# Mutating an antibody Fv against an Actinomycetes carrier domain-containing protein

Target, a carrier domain-containing protein from Actinomycetes: MQVSGTDDGGIRPADPSEVERSLVEWLRDELEDPDITGGDNFLDIGGHSLTFAKLNQHLSDSFGAALDMKTTYEEPLDVAVTRIKPVESATPTTR

Starting Fv, with heavy and light chains each numbered sequentially: VH: QVQLQESGPGLVKPSETLSLTCTVSGFSKKRRSYHWVRQAPGKGLEWLGVIYHNGYTNYNTPFTSRLTISVDTSKNQFSLKLSSVTAADTAVYYCARNEIGALSHWGQGTLVTVSS VL: EIVLTQSPDFQSVTPKEKVTITCRASQSVFFGLHWYQQKPDQSPKLLIKHASESVSGIPSRFSGSGSGTDFTLTINSLEAEDAATYYCQQIFDLPYTFGQGTKLEIK

Predicted structure:
């Protein structure tokens, strides 16, 4: 399933507010909780290691970026978004 | 400040259902999860499960067939039901409030004895 | 399931001495580890969160360190009131698990 915001095949740094919106929308769907906001913490809303891996795959596919696990587990989602990094330091999935 | 209090019968017969309630006072707007943890006499802490704001639950593996955690938001109460109990289920039962992964607030605990 | 193994199971300690308790995880939990203190007939109390983050109201003699699989709780100058059982807990992955506990006794 493709997430909205896929660009023309280049992965670029994205506006933090666009990343936050996409992240929150993804989590609302994944966790079936329409009230999730950027002020929530990942663990408090029911995230766990599989959720994190899938979320980072989504962000990688949509923005070429990945969340820092420590910040995502310990801070609000909107703070975690400010700490995202390009995936060039990770082994990308092909294509 | 958030405070938690467990309540329920202290004695349950084998094969019956253990039923406890955790009453939460000092409401907070933050979305938190609530956990049940138990401790058999002289033993360590055992995590039983969690309920999240949206009502979803996760249970420790040995309990998936016997454990139900639920919430009554109108009363700020979380409930635990453990079916088909045996003497091995004799323990102090705690509810606890999770804040960003840490169980920051605990109830006083309530002893439940499983005995004929 | 992630197994946490604490060392030692039991330690008799002298006031004012430095005490170190370890917790080893069967796989990496990154920084997702907390420490709790439980005195006799009391509920557990959170001491250290996320491996090393201090908790309001906890004496500064308590500190935590480590990441990944190896974690340490340190009590820098033991007080008599610190006689208790100490538990680590991982919150990295479900099911959440506790270590088996470390009991500290005075003298």
């Amino acid at each position: 399933m493709q997430v909205s915001g896929t660009d023309d095949g280049g992965i670029r740094p994205a506006d933090p507010s666009e990343v936050e919106r996409s992240l929150v929308e993804w989590l609302r769907d994944e966790l079936e909780d329409p009230d999730i906001t950027g002020g929530d913490n990942f663990l408090d809303i029911g995230g766990h290691s599989l959720t994190f891996a899938k979320l980072n795959q989504h962000l990688s596919d949509s923005f070429g970026a990945a969340l820092d696990m420590k910040t995502t587990y310990e801070e609000p989602l909107d703070v975690a978004v400010t700490r995202i990094k390009p995936v060039e330091s990770a082994t990308p999935t092909t294509r | 400040q958030v405070q938690l209090q467990e309540s329920g019968p202290g004695l349950v017969k084998p094969s019956e259902t253990l039923s406890l309630t955790c009453t939460v006072s000092g409401f907070s707007k933050k979305r938190r999860s609530y956990h049940w943890v138990r401790q058999a006499p002289g033993k360590g802490l055992e995590w039983l499960g969690v309920i999240y704001h949206n009502g979803y639950t996760n249970y420790n593996t040995p309990f998936t067939s016997r454990l139900t955690i639920s919430v009554d938001t109108s009363k700020n109460q979380f409930s635990l039901k453990l079916s088909s109990v045996t003497a091995a289920d004799t323990a102090v039962y705690y509810c606890a409030r999770n804040e960003i992964g840490a169980l920051s607030h605990w109830g006083q605990g309530t002893l439940v004895t499983v005995s004929s | 399931e992630i197994v946490l193994t604490q060392s030692p199971d039991f330690q008799s300690v002298t006031p004012k001495e430095k005490v170190t308790i370890t917790c080893r995880a069967s796989q990496s939990v990154f920084f997702g580890l907390h420490w709790y203190q439980q005195k006799p007939d009391q509920s557990p109390k959170l001491l250290i969160k996320h491996a090393s983050e201090s908790v309001s109201g906890i004496p500064s003699r308590f500190s935590g360190s480590g990441s990944g699989t190896d974690f340490t709780l340190t009590i820098n100058s033991l007080e008599a009131e610190d006689a208790a059982t100490y538990y680590c807990q991982q919150i990295f992955d479900l099911p959440y698990t506790f270590g088996q506990g470390t009991k500290l006794e005075i003298k």

All structures and binding outcomes here are computed predictions, with no experiments behind them.

## 1. Light F30Y

The light F30Y variant is predicted to bind about as tightly as its parent, the starting Fv. Either ring rests against target M69, so the hydroxyl appears to add little to CDR-L1. The parent stays.

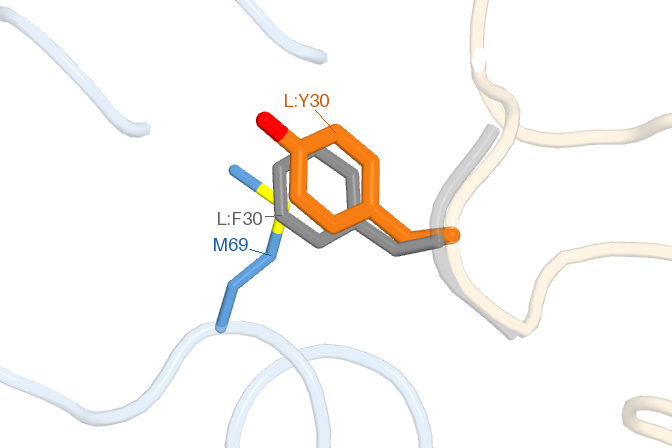
Light F30Y beside target M69, with the old side chain gray, the new one orange and target residues blue. The close-ups each come from a single predicted structure, whose polar contacts are dashed; the text counts only contacts that most of the models share.

## 2. Heavy E99L

Introduced into CDR-H3, heavy E99L compromises predicted affinity and is dropped. Both side chains only graze target D44, and heavy R31 gains packing against target D40, so the contacts do not explain the loss.

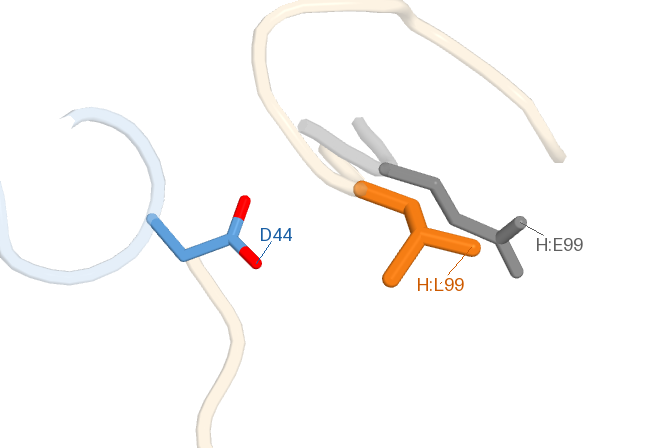
Heavy E99L with target D44.

## 3. Light L94A

Relative to the parent, light L94A sharply lowers predicted affinity and is rejected. The CDR-L3 leucine lies against target H48, whereas the variant cannot be placed reliably on the target. This parent may depend on packing that a methyl group cannot supply.

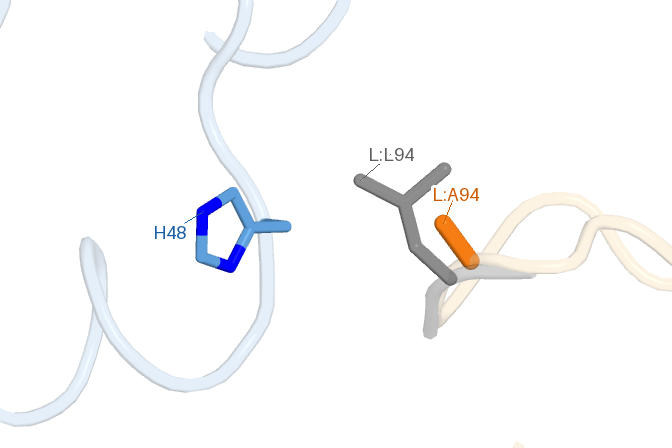
Light L94A laid onto the parent's pose, with target H48.

## 4. Heavy N98Q

For heavy N98Q, binding is expected to hold. The CDR-H3 asparagine scarcely reaches target D44, while the longer glutamine hydrogen-bonds to it and to the target L43 backbone. Backbone hydrogen bonds also appear from heavy G101 to target D44 and from light F92 to target S49. They bring no clear gain, and the parent stays.

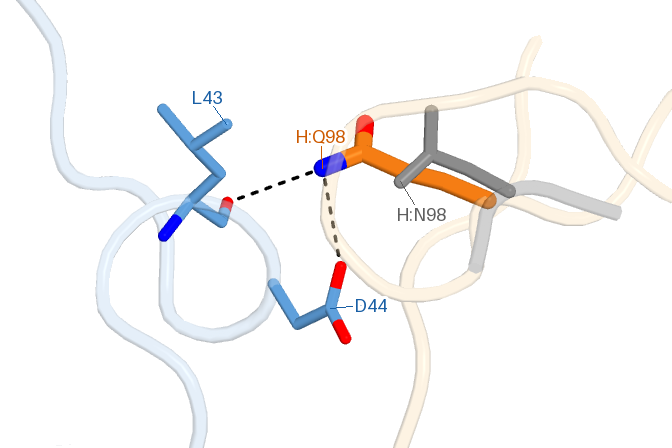
Heavy N98Q with target L43 and D44.

## 5. Heavy N98K

The heavy N98K variant is predicted to bind far less tightly and is discarded. Asparagine's marginal contact with target D44 gives way to an uncertain binding mode. Lysine might seem a natural partner for aspartate, but this position apparently accommodates neutral amides better than a long, charged chain.

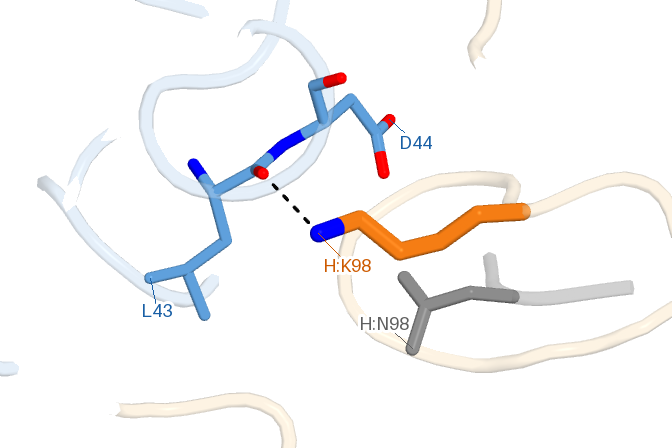
Heavy N98K with target L43 and D44.

## 6. Heavy Y56T

Placed in CDR-H2, heavy Y56T conserves predicted affinity. Tyrosine packs against target E32 and hydrogen-bonds to it, while threonine makes no lasting contact, suggesting that those interactions contribute little overall. The parent is retained.

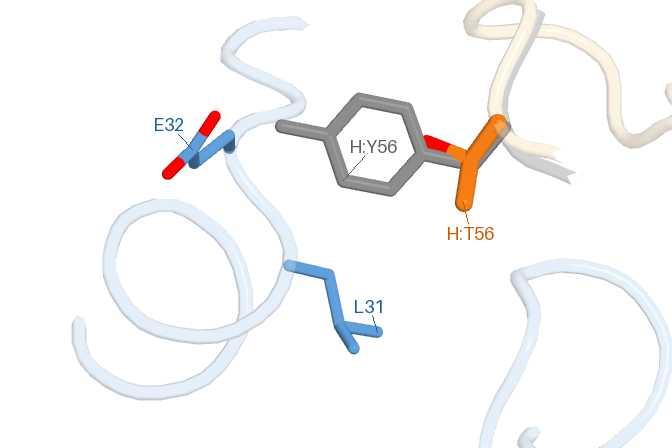
Heavy Y56T with target L31 and E32.

## 7. Heavy S33A, N98Q and I100V

Against the parent, heavy S33A, N98Q and I100V together raise predicted affinity, and this variant becomes the new parent. Glutamine again hydrogen-bonds to target D44 and the L43 backbone. Valine preserves isoleucine's packing against target N41 and E74 and its backbone bond to D44. In CDR-H1, alanine only brushes D44, as serine does.

Heavy G101 gains a backbone bond to target D44 and heavy R31 packs against target D40, while light L94 leaves target H48. Since N98Q alone is neutral, the gain seems to need at least one of its companions.

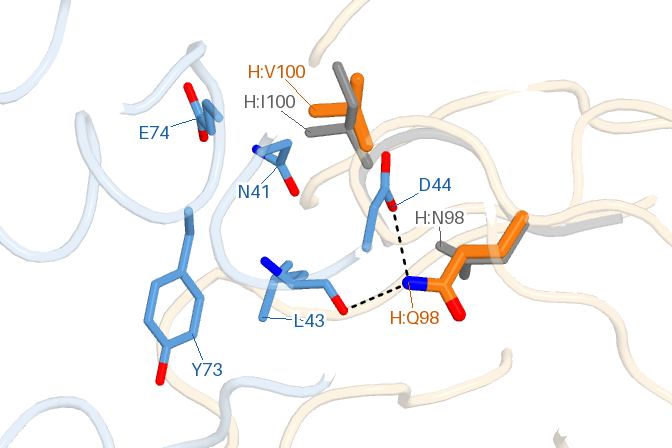
Heavy I100V and N98Q with target N41, L43, D44, Y73 and E74.

## 8. Heavy R31N, Q98W and G101H

For heavy R31N, Q98W and G101H, binding is expected to fall steeply, so the parent stays. The mutations remove arginine's salt bridges to target D33 and D40, replace the amide bonded to target L43 and D44, and enlarge the glycine beside D44. No dependable complex emerges. Lost charge pairing and crowding are both plausible causes.

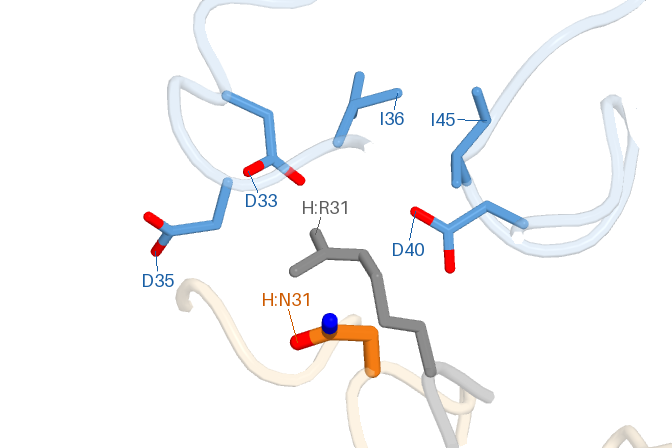
Heavy R31N laid onto the parent's pose, with target D33, D35, I36, D40 and I45.

## 9. Heavy A33N, Y52Q and G101N

The variant with heavy A33N, Y52Q and G101N is predicted to bind much more weakly and is dropped. Heavy N33 and N101 add hydrogen bonds to the target backbone at D44 and Y73, respectively, and N101 packs against target L43. However, tyrosine's packing against target I45 and G46 largely disappears, heavy R32 loses its salt bridge to target D44, and heavy N54 stops packing against target D33. The new bonds apparently cannot repay these losses.

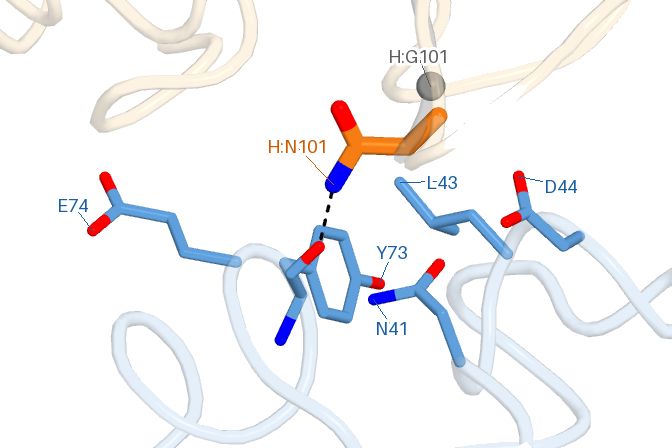
Heavy G101N with target N41, L43, D44, Y73 and E74.

## 10. Light L94A

Introduced into the current parent, light L94A conserves predicted affinity and is not adopted. Neither residue holds a target contact here, although heavy Y56 loses its packing against target E32. The contrast with variant 3 suggests that the leucine matters when it engages target H48.

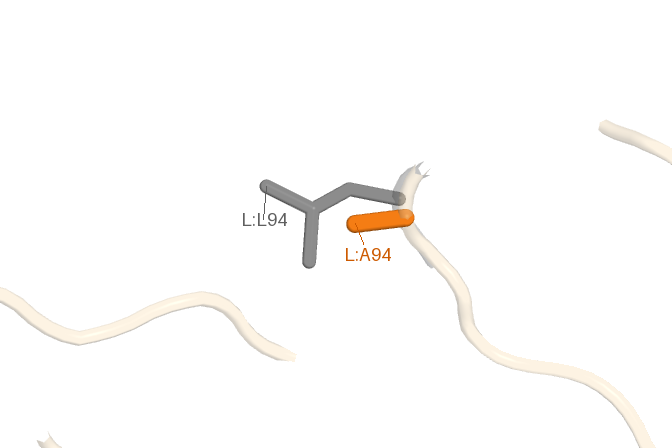
Light L94A, with no target residue close enough to draw.

## 11. Heavy R32T, V100I and G101L

Compared with the parent, heavy R32T, V100I and G101L greatly lower predicted affinity and are rejected. Threonine replaces the salt bridge to target D44 with a hydrogen bond and packing, while isoleucine keeps valine's contacts. Leucine meets target L43 but loses glycine's backbone bond to D44. Heavy Q98 also loses its bond to L43, and light F92 its packing against target S49. Disruption around D44 is a likely cause, though no single mutation can be blamed.

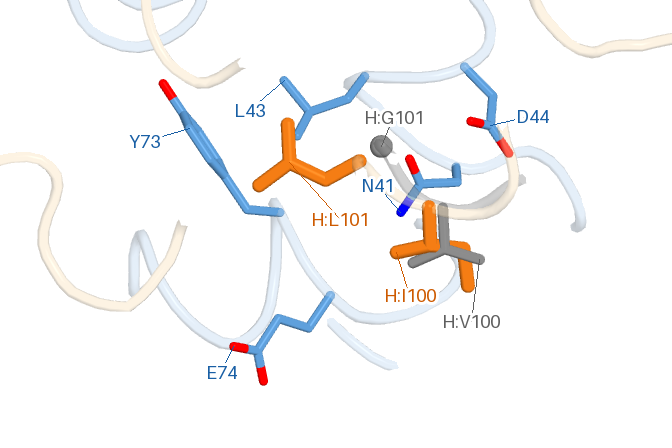
Heavy V100I and G101L with target N41, L43, D44, Y73 and E74.

## 12. Heavy V100I

For heavy V100I alone, binding is expected to hold, and valine stays. Both branched residues pack against target N41 and E74 and bond to D44 through their backbone. This points to the other mutations as the source of both variant 7's gain and variant 11's loss.

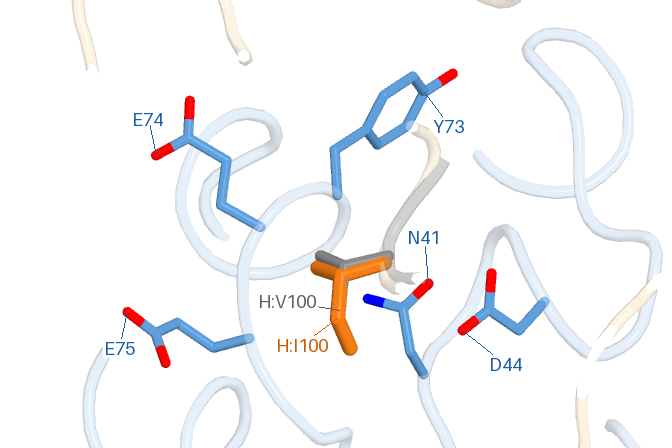
Heavy V100I with target N41, D44, Y73, E74 and E75.

## 13. Heavy E99A

The heavy E99A variant is predicted to bind about as tightly as the parent, which is retained. Alanine, like glutamate, hardly meets target D44. The charge therefore seems dispensable, and leucine's earlier penalty may reflect its shape or the different parent.

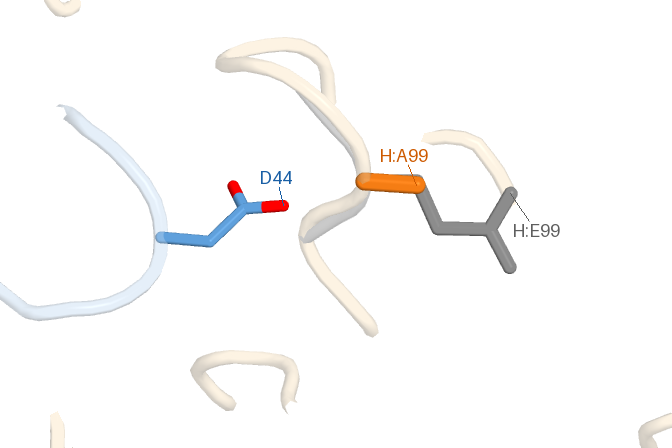
Heavy E99A with target D44.

## 14. Heavy N54M, Y56F and G101K

Introduced together, heavy N54M, Y56F and G101K severely compromise predicted affinity and are discarded. The CDR-H2 mutations remove groups that hydrogen-bond to the target L31 backbone and E32, while lysine replaces the glycine bonded to target D44. The modelled complex is too uncertain to reveal a cause.

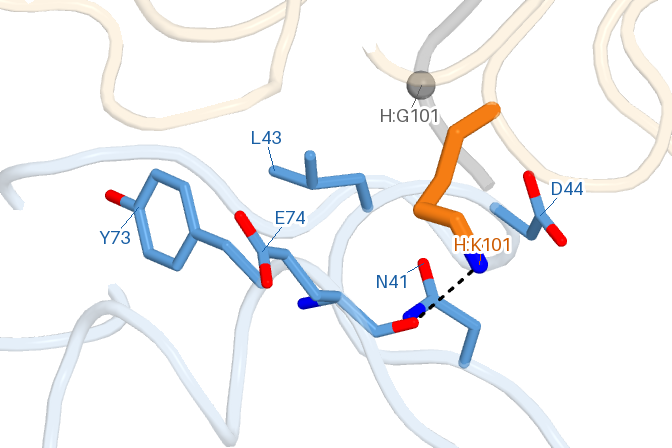
Heavy G101K with target N41, L43, D44, Y73 and E74.

## 15. Heavy R31G and Y34L, light D93S

With the parent as baseline, heavy R31G and Y34L plus light D93S lower predicted affinity and are dropped. Heavy R31's salt bridges to target D33 and D40 vanish, as does light D93's hydrogen bond to target S49. Heavy position 34 has no stable contact either way. Heavy R32 switches from target D44 to D40, and heavy Y56 loses its packing against target E32, so the cost may be partly indirect.

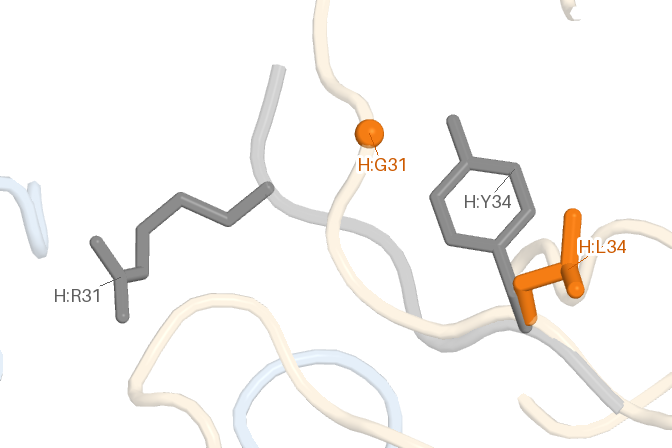
Heavy R31G and Y34L, with the parent laid onto the new pose and no target residue close enough to draw.

## 16. Heavy Y56R

For heavy Y56R, binding is expected to rise, and this variant becomes the parent. Arginine trades tyrosine's contacts with target E32 for packing against target L31 and hydrogen bonds to the L31 and I45 backbones. Its long reach and hydrogen-bond donors probably suit these carbonyls better than tyrosine or threonine can. Heavy N54 also gains a bond to the target E32 backbone, and light L94 returns to target H48.

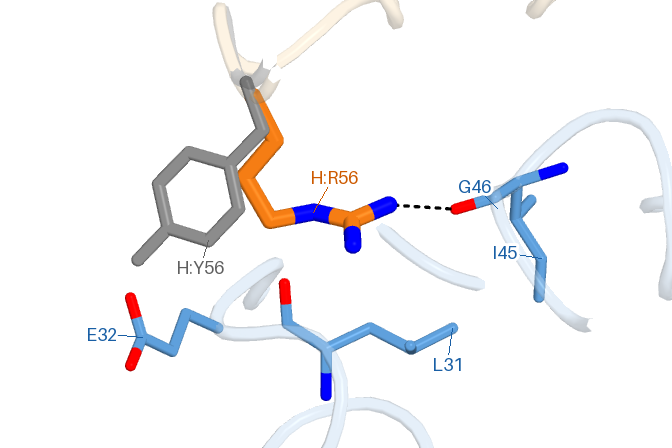
Heavy Y56R with target L31, E32, I45 and G46.

## 17. Light S52D

The light S52D variant is predicted to bind about as tightly as the parent and is not carried forward. Neither residue at this CDR-L2 position engages the target consistently, which may explain why the added charge matters little.

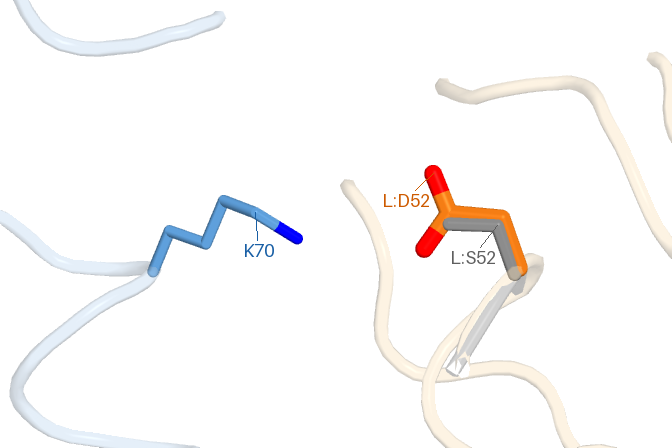
Light S52D with target K70.

## 18. Heavy R31Y and N54G, light D93G

In combination, heavy R31Y and N54G plus light D93G conserve predicted affinity, and the parent stays. All three positions lose their target contacts: heavy R31 with D33, D35 and D40, heavy N54 with L31, E32 and D33, and light D93 with S49. Meanwhile, heavy K30 bonds to the target D35 backbone and heavy H53 packs against that residue, possibly compensating.

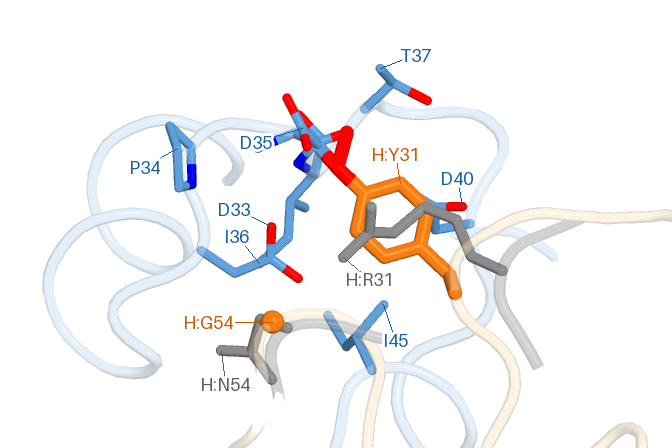
Heavy R31Y and N54G with target residues including D33, D35 and D40.

## What the predictions favor

The best design is variant 16, carrying heavy S33A, Y56R, N98Q and I100V: VH: QVQLQESGPGLVKPSETLSLTCTVSGFSKKRRAYHWVRQAPGKGLEWLGVIYHNGRTNYNTPFTSRLTISVDTSKNQFSLKLSSVTAADTAVYYCARQEVGALSHWGQGTLVTVSS VL: EIVLTQSPDFQSVTPKEKVTITCRASQSVFFGLHWYQQKPDQSPKLLIKHASESVSGIPSRFSGSGSGTDFTLTINSLEAEDAATYYCQQIFDLPYTFGQGTKLEIK

Its predicted binding is far better than that of the starting Fv, with moderate confidence in the modelled interface.

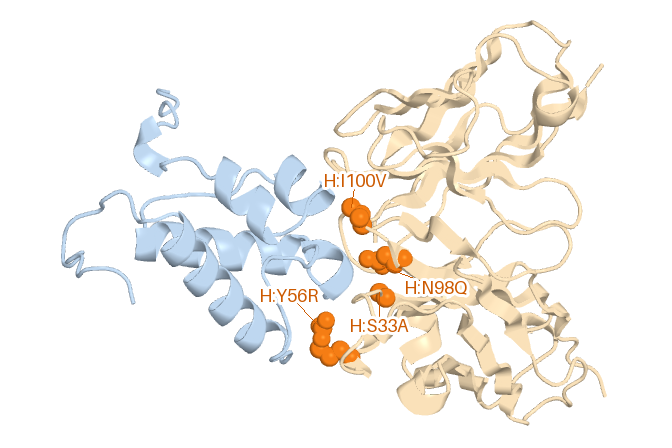
The final complex, with the target pale blue, the binder pale orange and side chains that differ from the start as orange spheres.

The predictions favor a polar network around target D44: a salt bridge from heavy R32, an amide at heavy 98 paired with alanine at heavy 33, and backbone bonds from heavy 100 and 101. Valine or isoleucine suits heavy 100. The clearest single gain comes from arginine at heavy 56, which reaches the target backbone at L31 and I45.

Around this network, the favored design packs rings against the target: heavy Y52 on I45 and G46, light F30 and F92 on M69, light F31 on K70 and light H50 on E74. Light L94 seems worth keeping wherever it meets target H48. The polar contacts of heavy R31, heavy N54 and light D93 appear replaceable when neighbors compensate.

The predictions disfavor lysine at heavy 98, leucine at heavy 99, and combinations that break heavy R32's salt bridge to target D44. Glycine is the safest choice at heavy 101: every variant that enlarges it fares far worse, although each also carries other mutations.